# Minibinder edits against thiamine pyrimidine synthase

Target, thiamine pyrimidine synthase: MSTLSDRRAFLRRGVGLAAFGLAVPTVLSACSDDDSDTATTSTGSAATTGPADYGDISFRLSYTQGVAFAGTYIAVSDGLYGKQGFGDVTLIPGGPSATPSPTDVGTGKAFLGVASTPDQVAAARLNNGAKVKIVGALYQKNSYAITSLTSAPISRPADMVGRKIGVQAVNTTVWEAFLAAAGIDADDVTAVPVQYDPTPLTTGEVDGWFSYVTNEPITLAAKGHQVTTMLLADNGYPLVAQVYIAQDSSISDRREELKAALKAEISGWVTQATTPSRGVDLTLQTYAKDAGLNKDVVTKVADVQNGLILTAGTRTAGLLTVSDALVDTNIRTLAASGYEIDAADLFDLSLLDEIYQESPELISGLPAVPAS

Starting minibinder: DDDEDEEAMLQRILRAIREAYGEDAPEIAEQLREFHDYYMKHKKEMDSDQRFHFWLQMEKFELSLERRRRRR

Folding the sequences together gives this model.
């Protein structure tokens, strides 16, 4: 008997202080209107008398260098961290031999970082006692998709019934969770074991292909194939992705510093959303210049990933924000996947509330959400 | 060096499969081995985004094996 299907169905500082005088008046509500539009008040730190000086910062990428971090590259290269009071920024990539991102942030190797998925953070917190929380989500939707030819499209889960779907071994757990959440009986769909190359989709050997929307559909379209995608996030697997994480203690004791870092990141991603060539060029020319990247492909990846980042919700509430409804669906999806965790133990989105109250131009500076 | 790190990750995940499924899951171990061998054979033809997506899948898969082992 196939043991795979049986086991799966249920049932993964230093900016020029001398040039910038004092920032913050001392008086409550009346003075806050008049004097300070950029001043930073340190909380829980030694007293400060001038502009913020947070020193150097380490930032942990969720994986190796690539256009997935274009907004961070802009934030570093365009001096946006410097504007917030930081010195040098060190980007710490992931990789096959790297410690997990929640560990690097949880031990203080990085002050702020990105984890690929919220279940990685939940697992670190539940299983390893890591004192880190999600403070924002870059991708409002994970990038998993079913790709199909437009001549025989799969646009909703029910379209898979009686069809063959290529599923890579490493994606079997997500595939099974998706079928269960979508209410599709695994016996009604043929999951065909496949490798990384999506050619079986184009030859008709399979009807659909388990994909990342930022990967296979783009390469297939570049080769002239007419494809369409169905996002898992829209169809029962609504996890966010590329989540910003910080230590519990940073949230409480270095709150203004953490908000400053998040403002730098948001500013970089606002620039990426308005001027995507900037982040593409930085990726190609500076941060991943030796990675063999193709400009046309990277430009298309940046466009597709912008659709995961800039949605109707984030256009209204600001980048990185996560609505209460989306938090709730993520918690339920994590529980169904075996991660029983309270929202307050996994998320702290209150810094973003403060950021957008202080800097509403980060919302108004966003472009319109593209059609489709 | 990168080849050694990538091979070490494969061996770690193969051990995780045995722990999560026991000795009776040779098909998923073989499929993982084939997926990794494809990557190792073709990675020179991949750009950084393609390698990123490959390793993102491996990371997610390893996490799912740990969950299965604990739930067992």
């Amino acid at each position: 008997m196939s043991t795979l299907s049986d086991r799966r169905a249920f049932l993964r500082r230093g900016v020029g202080l001398a040039a910038f005088g004092l920032a913050v008046p001392t008086v409550l509500s009346a003075c806050s209107d008049d004097d300070s539009d950029t001043a930073t008040t340190s909380t829980g730190s030694a007293a400060t008398t001038g502009p913020a000086d947070y020193g150097d910062i380490s930032f942990r990428l969720s994986y190796t260098q690539g256009v997935a971090f274009a907004g961070t590259y802009i934030a570093v290269s365009d001096g946006l961290y410097g504007k917030q009071g930081f010195g040098d920024v060190t980007l710490i990539p992931g990789g096959p031999s790297a410690t997990p991102s929640p560990t690097d942030v949880g031990t203080g190797k990085a002050f702020l970082g990105v984890a690929s998925t919220p279940d990685q953070v939940a697992a670190a917190r539940l299983n390893n006692g890591a004192k880190v929380k999600i403070v924002g989500a870059l991708y409002q939707k994970n990038s998993y998709a079913i790709t199909s030819l437009t001549s025989a499209p799969i646009s909703r889960p029910a379209d898979m019934v009686g069809r063959k779907i290529g599923v890579q071994a490493v994606n079997t757990t997500v595939w099974e969770a998706f079928l269960a959440a979508a209410g599709i009986d695994a016996d009604d769909v043929t999951a065909v074991p496949v490798q990384y190359d999506p050619t079986p989709l184009t030859t008709g050997e399979v009807d659909g292909w388990f994909s990342y929307v930022t990967n296979e559909p783009i390469t297939l379209a570049a080769k002239g194939h007419q494809v369409t995608t169905m996002l898992l996030a829209d169809n029962g697997y609504p996890l966010v992705a590329q989540v910003y994480i910080a230590q519990d203690s940073s949230i409480s004791d270095r709150r203004e510093e953490l908000k400053a870092a998040l403002k730098a990141e948001i500013s970089g991603w606002v620039t990426q959303a308005t001027t995507p060539s900037r982040g593409v060029d930085l990726t190609l020319q500076t941060y991943a210049k030796d990675a063999g990247l193709n400009k046309d492909v990277v430009t298309k990846v940046a466009d597709v990933q912008n659709g995961l980042i800039l949605t109707a919700g984030t256009r209204t509430a600001g980048l990185l924000t996560v609505s209460d409804a989306l938090v709730d669906t993520n918690i339920r999806t994590l529980a169904a996947s075996g991660y029983e965790i309270d929202a307050a133990d996994l998320f702290d989105l209150s810094l973003l509330d403060e950021i957008y109250q202080e800097s509403p131009e980060l919302i108004s500076g966003l472009p319109a959400v593209p059609a489709s | 060096d990168d080849d050694e790190d990538e091979e070490a990750m494969l061996q770690r995940i193969l051990r995780a499969i045995r722990e999560a499924y026991g000795e009776d899951a040779p098909e998923i171990a073989e499929q993982l081995r084939e997926f990794h061998d494809y990557y190792m054979k073709h990675k020179k033809e991949m750009d950084s985004d393609q390698r990123f997506h490959f390793w993102l899948q491996m990371e997610k898969f390893e996490l799912s094996l740990e969950r299965r082992r604990r739930r067992r």

All structures and changes in binding are computed predictions, not measurements.

## 1. D24→W and R70→Y

Binder D24, in helix 2, has no stable target contact, while R70, in helix 3, rests against target N127. With both edits in place, predicted binding is weaker than for the starting design, which remains the current lead. The mutant cannot be placed reliably on the target, so contacts do not explain the loss.

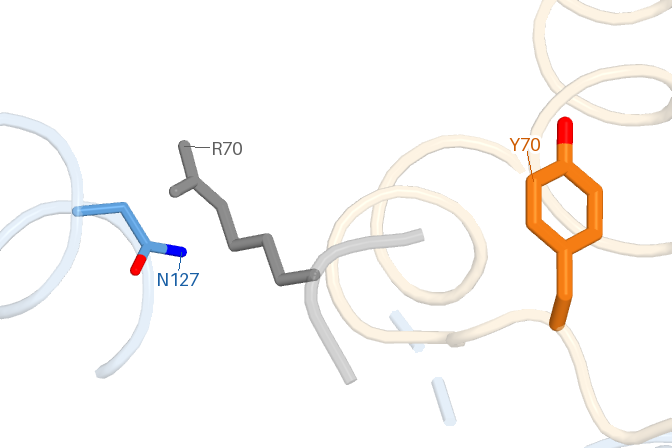
R70→Y near target N127, with the mutant overlaid on the earlier pose, the old side chain gray, the new one orange and the target blue. Throughout, dashed lines are the polar contacts of just the one model drawn; the text follows the consensus of the predictions, so the two can differ.

## 2. D49→Y and R67→A

In binder helix 3, D49 touches target L293, and R67 lies along target S337, G338 and Y339, hydrogen-bonding to the S337 backbone. The pair is a predicted gain for binding, and this mutant becomes the current lead.

In a shifted pose, Y49 hydrogen-bonds to the side chain and backbone of target T214 and meets target V301, while A67 retains only target Y339. Tyrosine plausibly suits this mixed polar and nonpolar patch, although neither edit is tested alone.

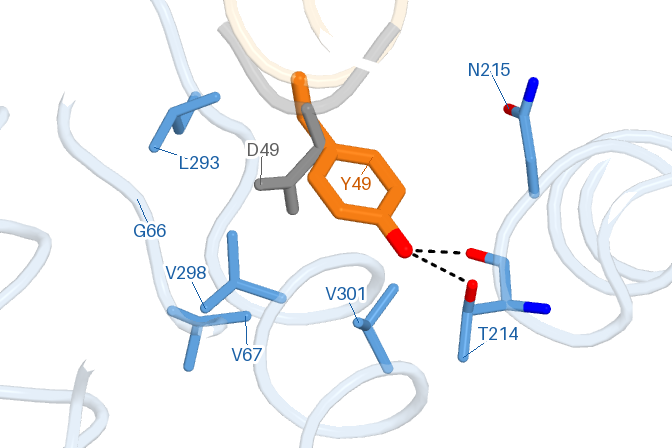
D49→Y among target T214, L293 and V301.

## 3. L32→F and R71→E

Binder L32, in helix 2, grazes target A169 and V170, and R71, near the C-terminus, contacts target G338. The edits push predicted binding downward and are dropped. F32 settles against target V170 and E71 hydrogen-bonds to the target G338 backbone, so the contacts offer no clear cause.

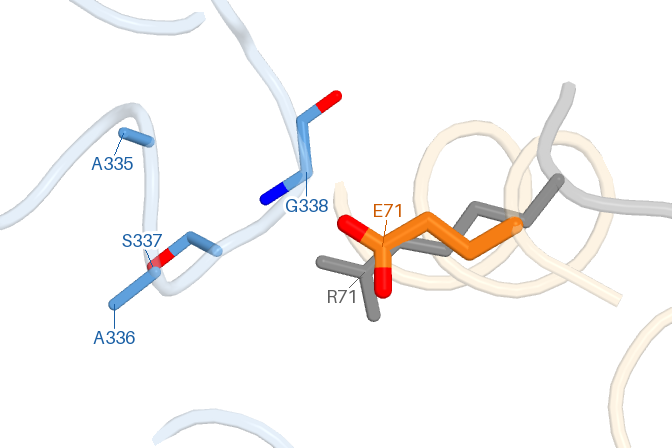
R71→E beside target A336, S337 and G338.

## 4. F35→L and R70→L

Binder F35, in helix 2, lies against target Q168, V170 and Q195, while R70 hydrogen-bonds to target N127 and the G338 backbone. With both leucines in place, modelled binding is weaker than for the current lead.

The pose moves, with L35 touching target V170, Q195 and Y196, and L70 only brushing target N127. Losing the aromatic ring, arginine's hydrogen bonds or both may be responsible.

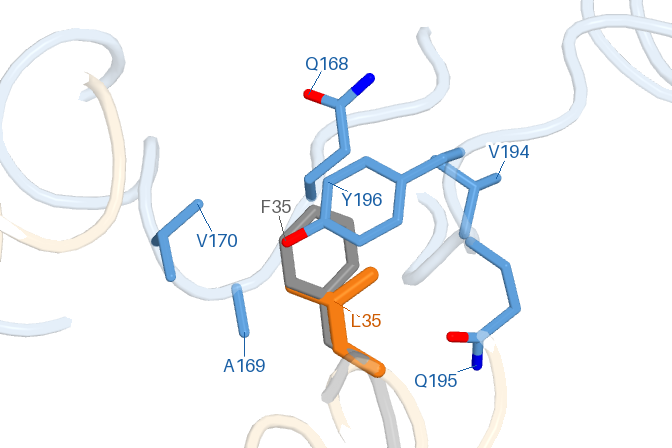
F35→L among target Q168, V170, Q195 and Y196.

## 5. S48→E

Binder S48, at the start of helix 3, touches target A291 and shares a backbone hydrogen bond with it. The edit is predicted to be neutral for binding and is not kept. E48 retains the contact without the bond, a loss perhaps offset by hydrogen bonds gained elsewhere to target Q195 and Y196.

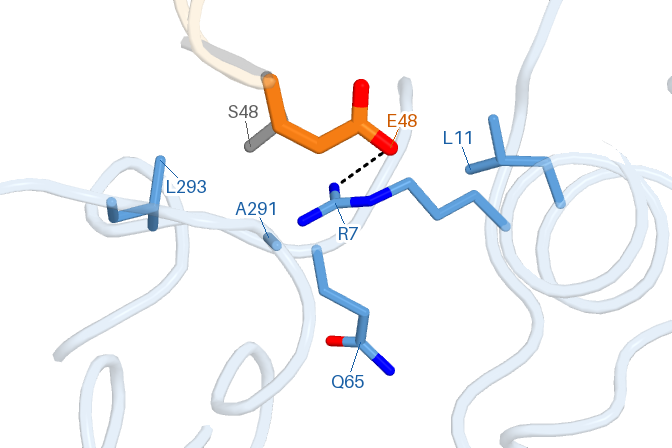
S48→E near target Q65, A291 and L293.

## 6. Q31→L and L56→W

Binder Q31, in helix 2, contacts target P193, and L56, in helix 3, contacts target Y212. Together the edits lower computed binding, leaving the current lead unchanged. Both contacts persist, and W56 adds a hydrogen bond to target S116, so the decline has no evident structural explanation.

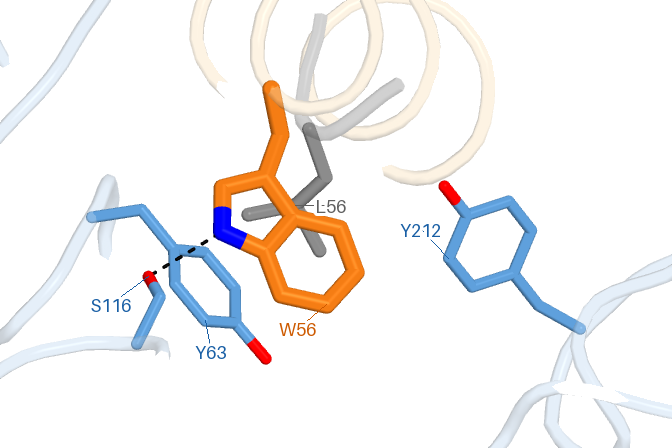
L56→W beside target Y63, S116 and Y212.

## 7. F52→Q

Binder F52, in helix 3, sits against target Y63. With glutamine in its place, predicted binding is far weaker than for the current lead. No dependable bound arrangement emerges, but the single edit suggests that this site needs a large nonpolar surface, which a polar amide cannot supply.

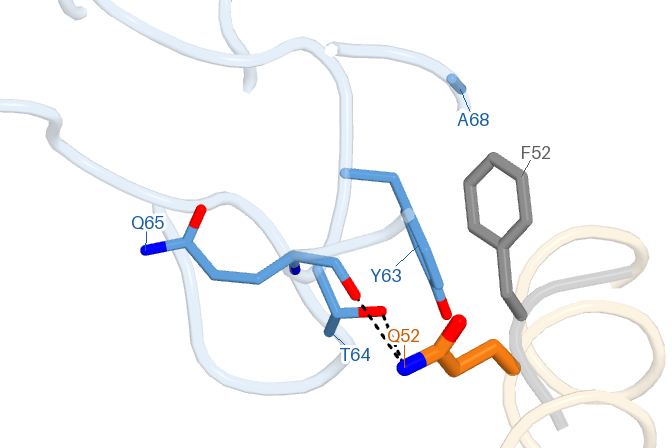
F52→Q near target Y63, T64 and Q65.

## 8. L63→Q

Binder L63, in helix 3, lies against target D119 and Q120, and its backbone hydrogen-bonds to target Y339. The edit is a predicted loss for binding and is discarded. Q63 keeps the latter two contacts but loses target D119. Leucine's branched shape may fill this space better despite its polar neighbours.

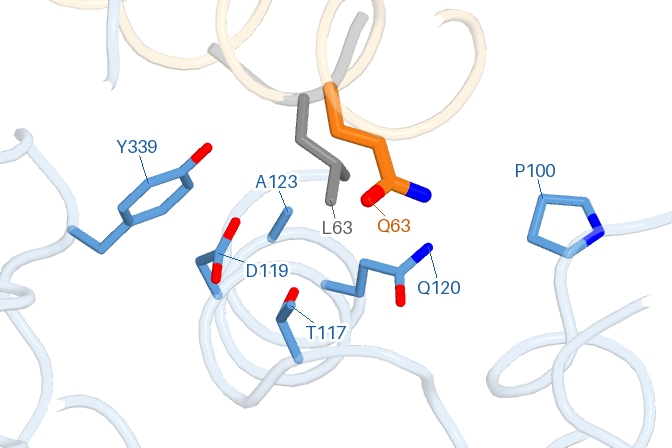
L63→Q among target D119, Q120 and Y339.

## 9. K60→Q

Binder K60, midway along helix 3, forms a salt bridge with target D119, hydrogen-bonds to target Y237 and touches target Y144 and V174. The edit pushes predicted binding upward and joins the current lead.

Q60 instead hydrogen-bonds to target T117, and binder Y21 gains contacts with target T173 and E176. One possible reason is that a neutral amide costs less to remove from water than a charged amine, outweighing the lost salt bridge.

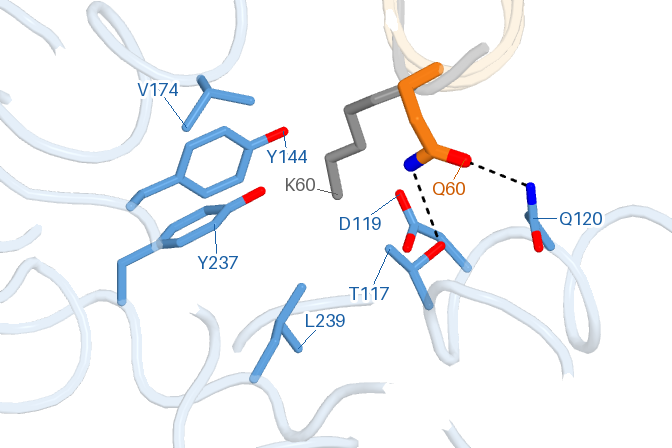
K60→Q among target T117, D119, Y144 and Y237.

## 10. S48→Q

Binder S48 now has no persistent target contact. With glutamine there, expected binding is about the same as for the current lead, so serine stays. Q48 reaches target A291, but as with glutamate, the side chain appears to matter little.

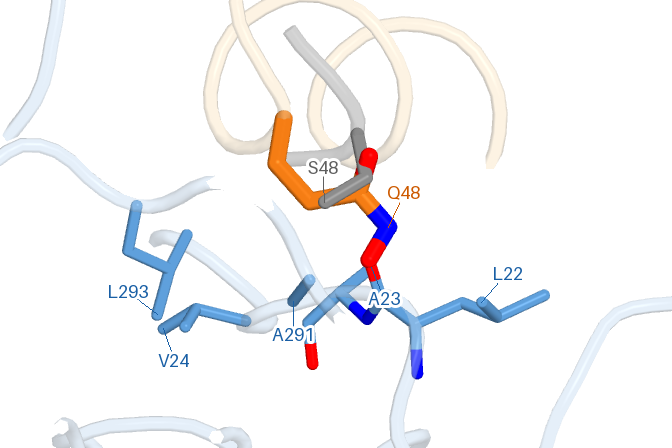
S48→Q near target A291 and L293, with the earlier binder overlaid on the new pose.

## 11. Y21→A and R71→K

Binder Y21, in helix 1, touches target T173 and hydrogen-bonds to target E176. Binder R71 contacts target S337 and G338, bonding to the S337 backbone. The pair amounts to a loss in modelled binding and is not retained.

A21 loses the tyrosine's contacts, while K71 moves its hydrogen bond to the target A336 backbone. The missing tyrosine is a plausible cause, but the two effects cannot be separated.

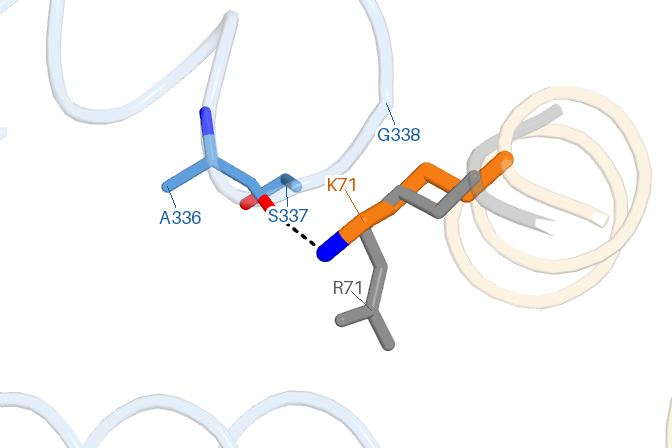
R71→K beside target A336, S337 and G338.

## 12. I28→H and F35→I

In binder helix 2, I28 skims target T172, and F35 rests on target Q168 and V170. The edits drive predicted binding sharply downward and are dropped.

H28 finds no stable partner, I35 contacts only target A169, and binder Y21 loses its contacts as the pose shifts. Both mutants lacking F35 fare worse, suggesting a preference for its ring, although each carries a second edit.

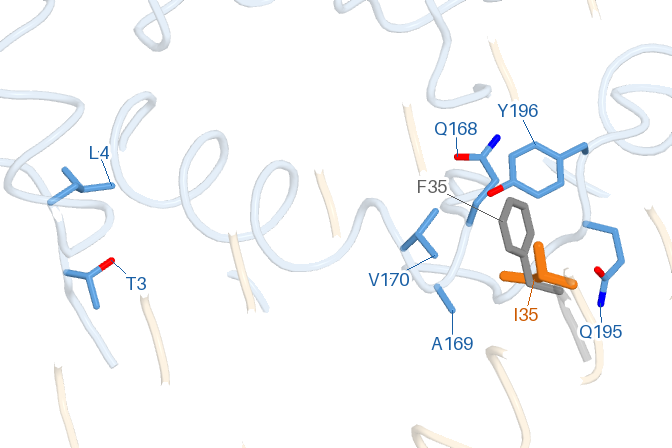
F35→I among target Q168, A169 and V170.

## 13. E59→H

Binder E59, in helix 3, makes only glancing contact with target Q120. With histidine in place, computed binding is far weaker than for the current lead. H59 has no lasting contact, and binder E66 and R70 lose packing against target Y339 and G338, respectively. These changes do not readily explain so large a drop.

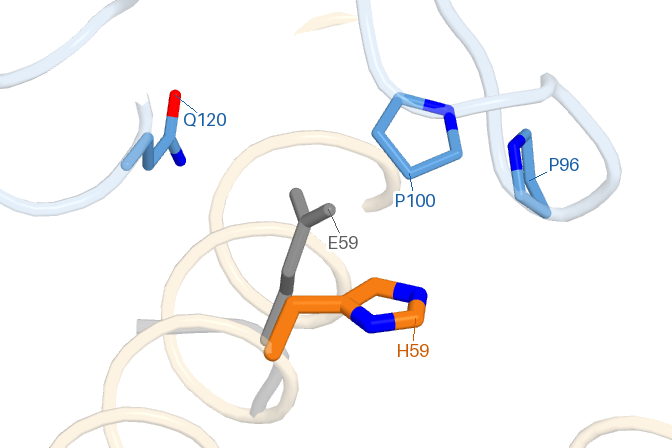
E59→H near target P96, P100 and Q120.

## 14. E34→R, W55→L and L56→Y

Binder E34, in helix 2, grazes target Q195. In helix 3, W55 lies against target Y63 and P96, and L56 brushes target S116. The combination is a large predicted gain for binding and becomes the current lead.

R34 stays marginal, L55 keeps target P96, and Y56 meets target Y63 and S116. In the shifted pose, binder F52 gains target T64 and P96, and the backbones of F52 and Y56 hydrogen-bond to target Y63. A smaller residue at 55 may make room for a ring at 56, which would fit the poorer result with W56 beside W55, but no edit is isolated.

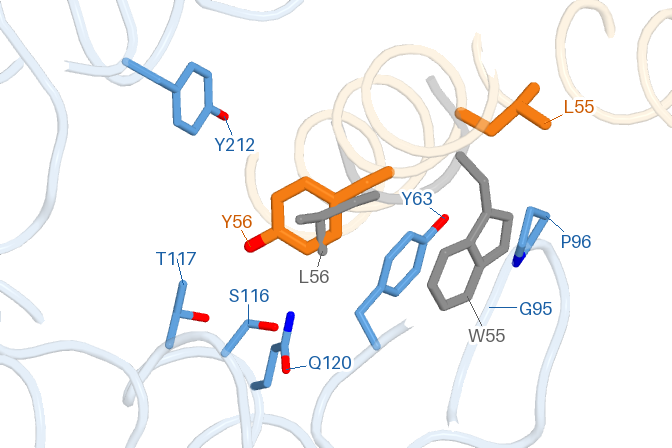
L56→Y and W55→L among target Y63, P96 and S116.

## Best design and predicted preferences

Mutant 14 is the best design, with predicted binding far above the start. It carries E34→R, D49→Y, W55→L, L56→Y, K60→Q and R67→A.

Final sequence: DDDEDEEAMLQRILRAIREAYGEDAPEIAEQLRRFHDYYMKHKKEMDSYQRFHFLYQMEQFELSLEARRRRR

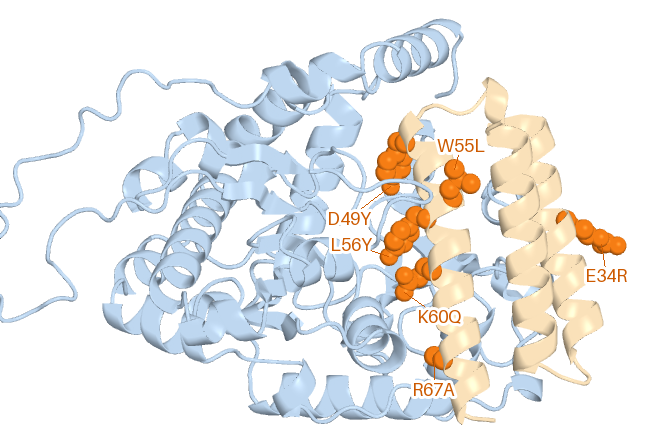
The final complex, with the target pale blue, the binder pale orange and side chains that differ from the start as orange spheres.

The predictions favor an interface carried by binder helix 3, with aromatic F52 and the L55/Y56 combination around target Y63 and P96. They prefer neutral, polar Q60, which ends up hydrogen-bonded to target T117, D119 and Q120, and nonpolar L63 nearby. Binder H53 and Q57 add hydrogen bonds but are untested.

Evidence from paired edits is less direct. It supports aromatic binder residues at 21 and 35, and arginines at 70 and 71 facing the target's A336–Y339 segment. Binder Y49 with A67 is also favored, although Y49 is absent from the final interface. Position 48 tolerates serine, glutamate and glutamine. The clearest edits to avoid are F52→Q and E59→H, followed by L63→Q, and an added hydrogen bond alone does not ensure stronger predicted binding.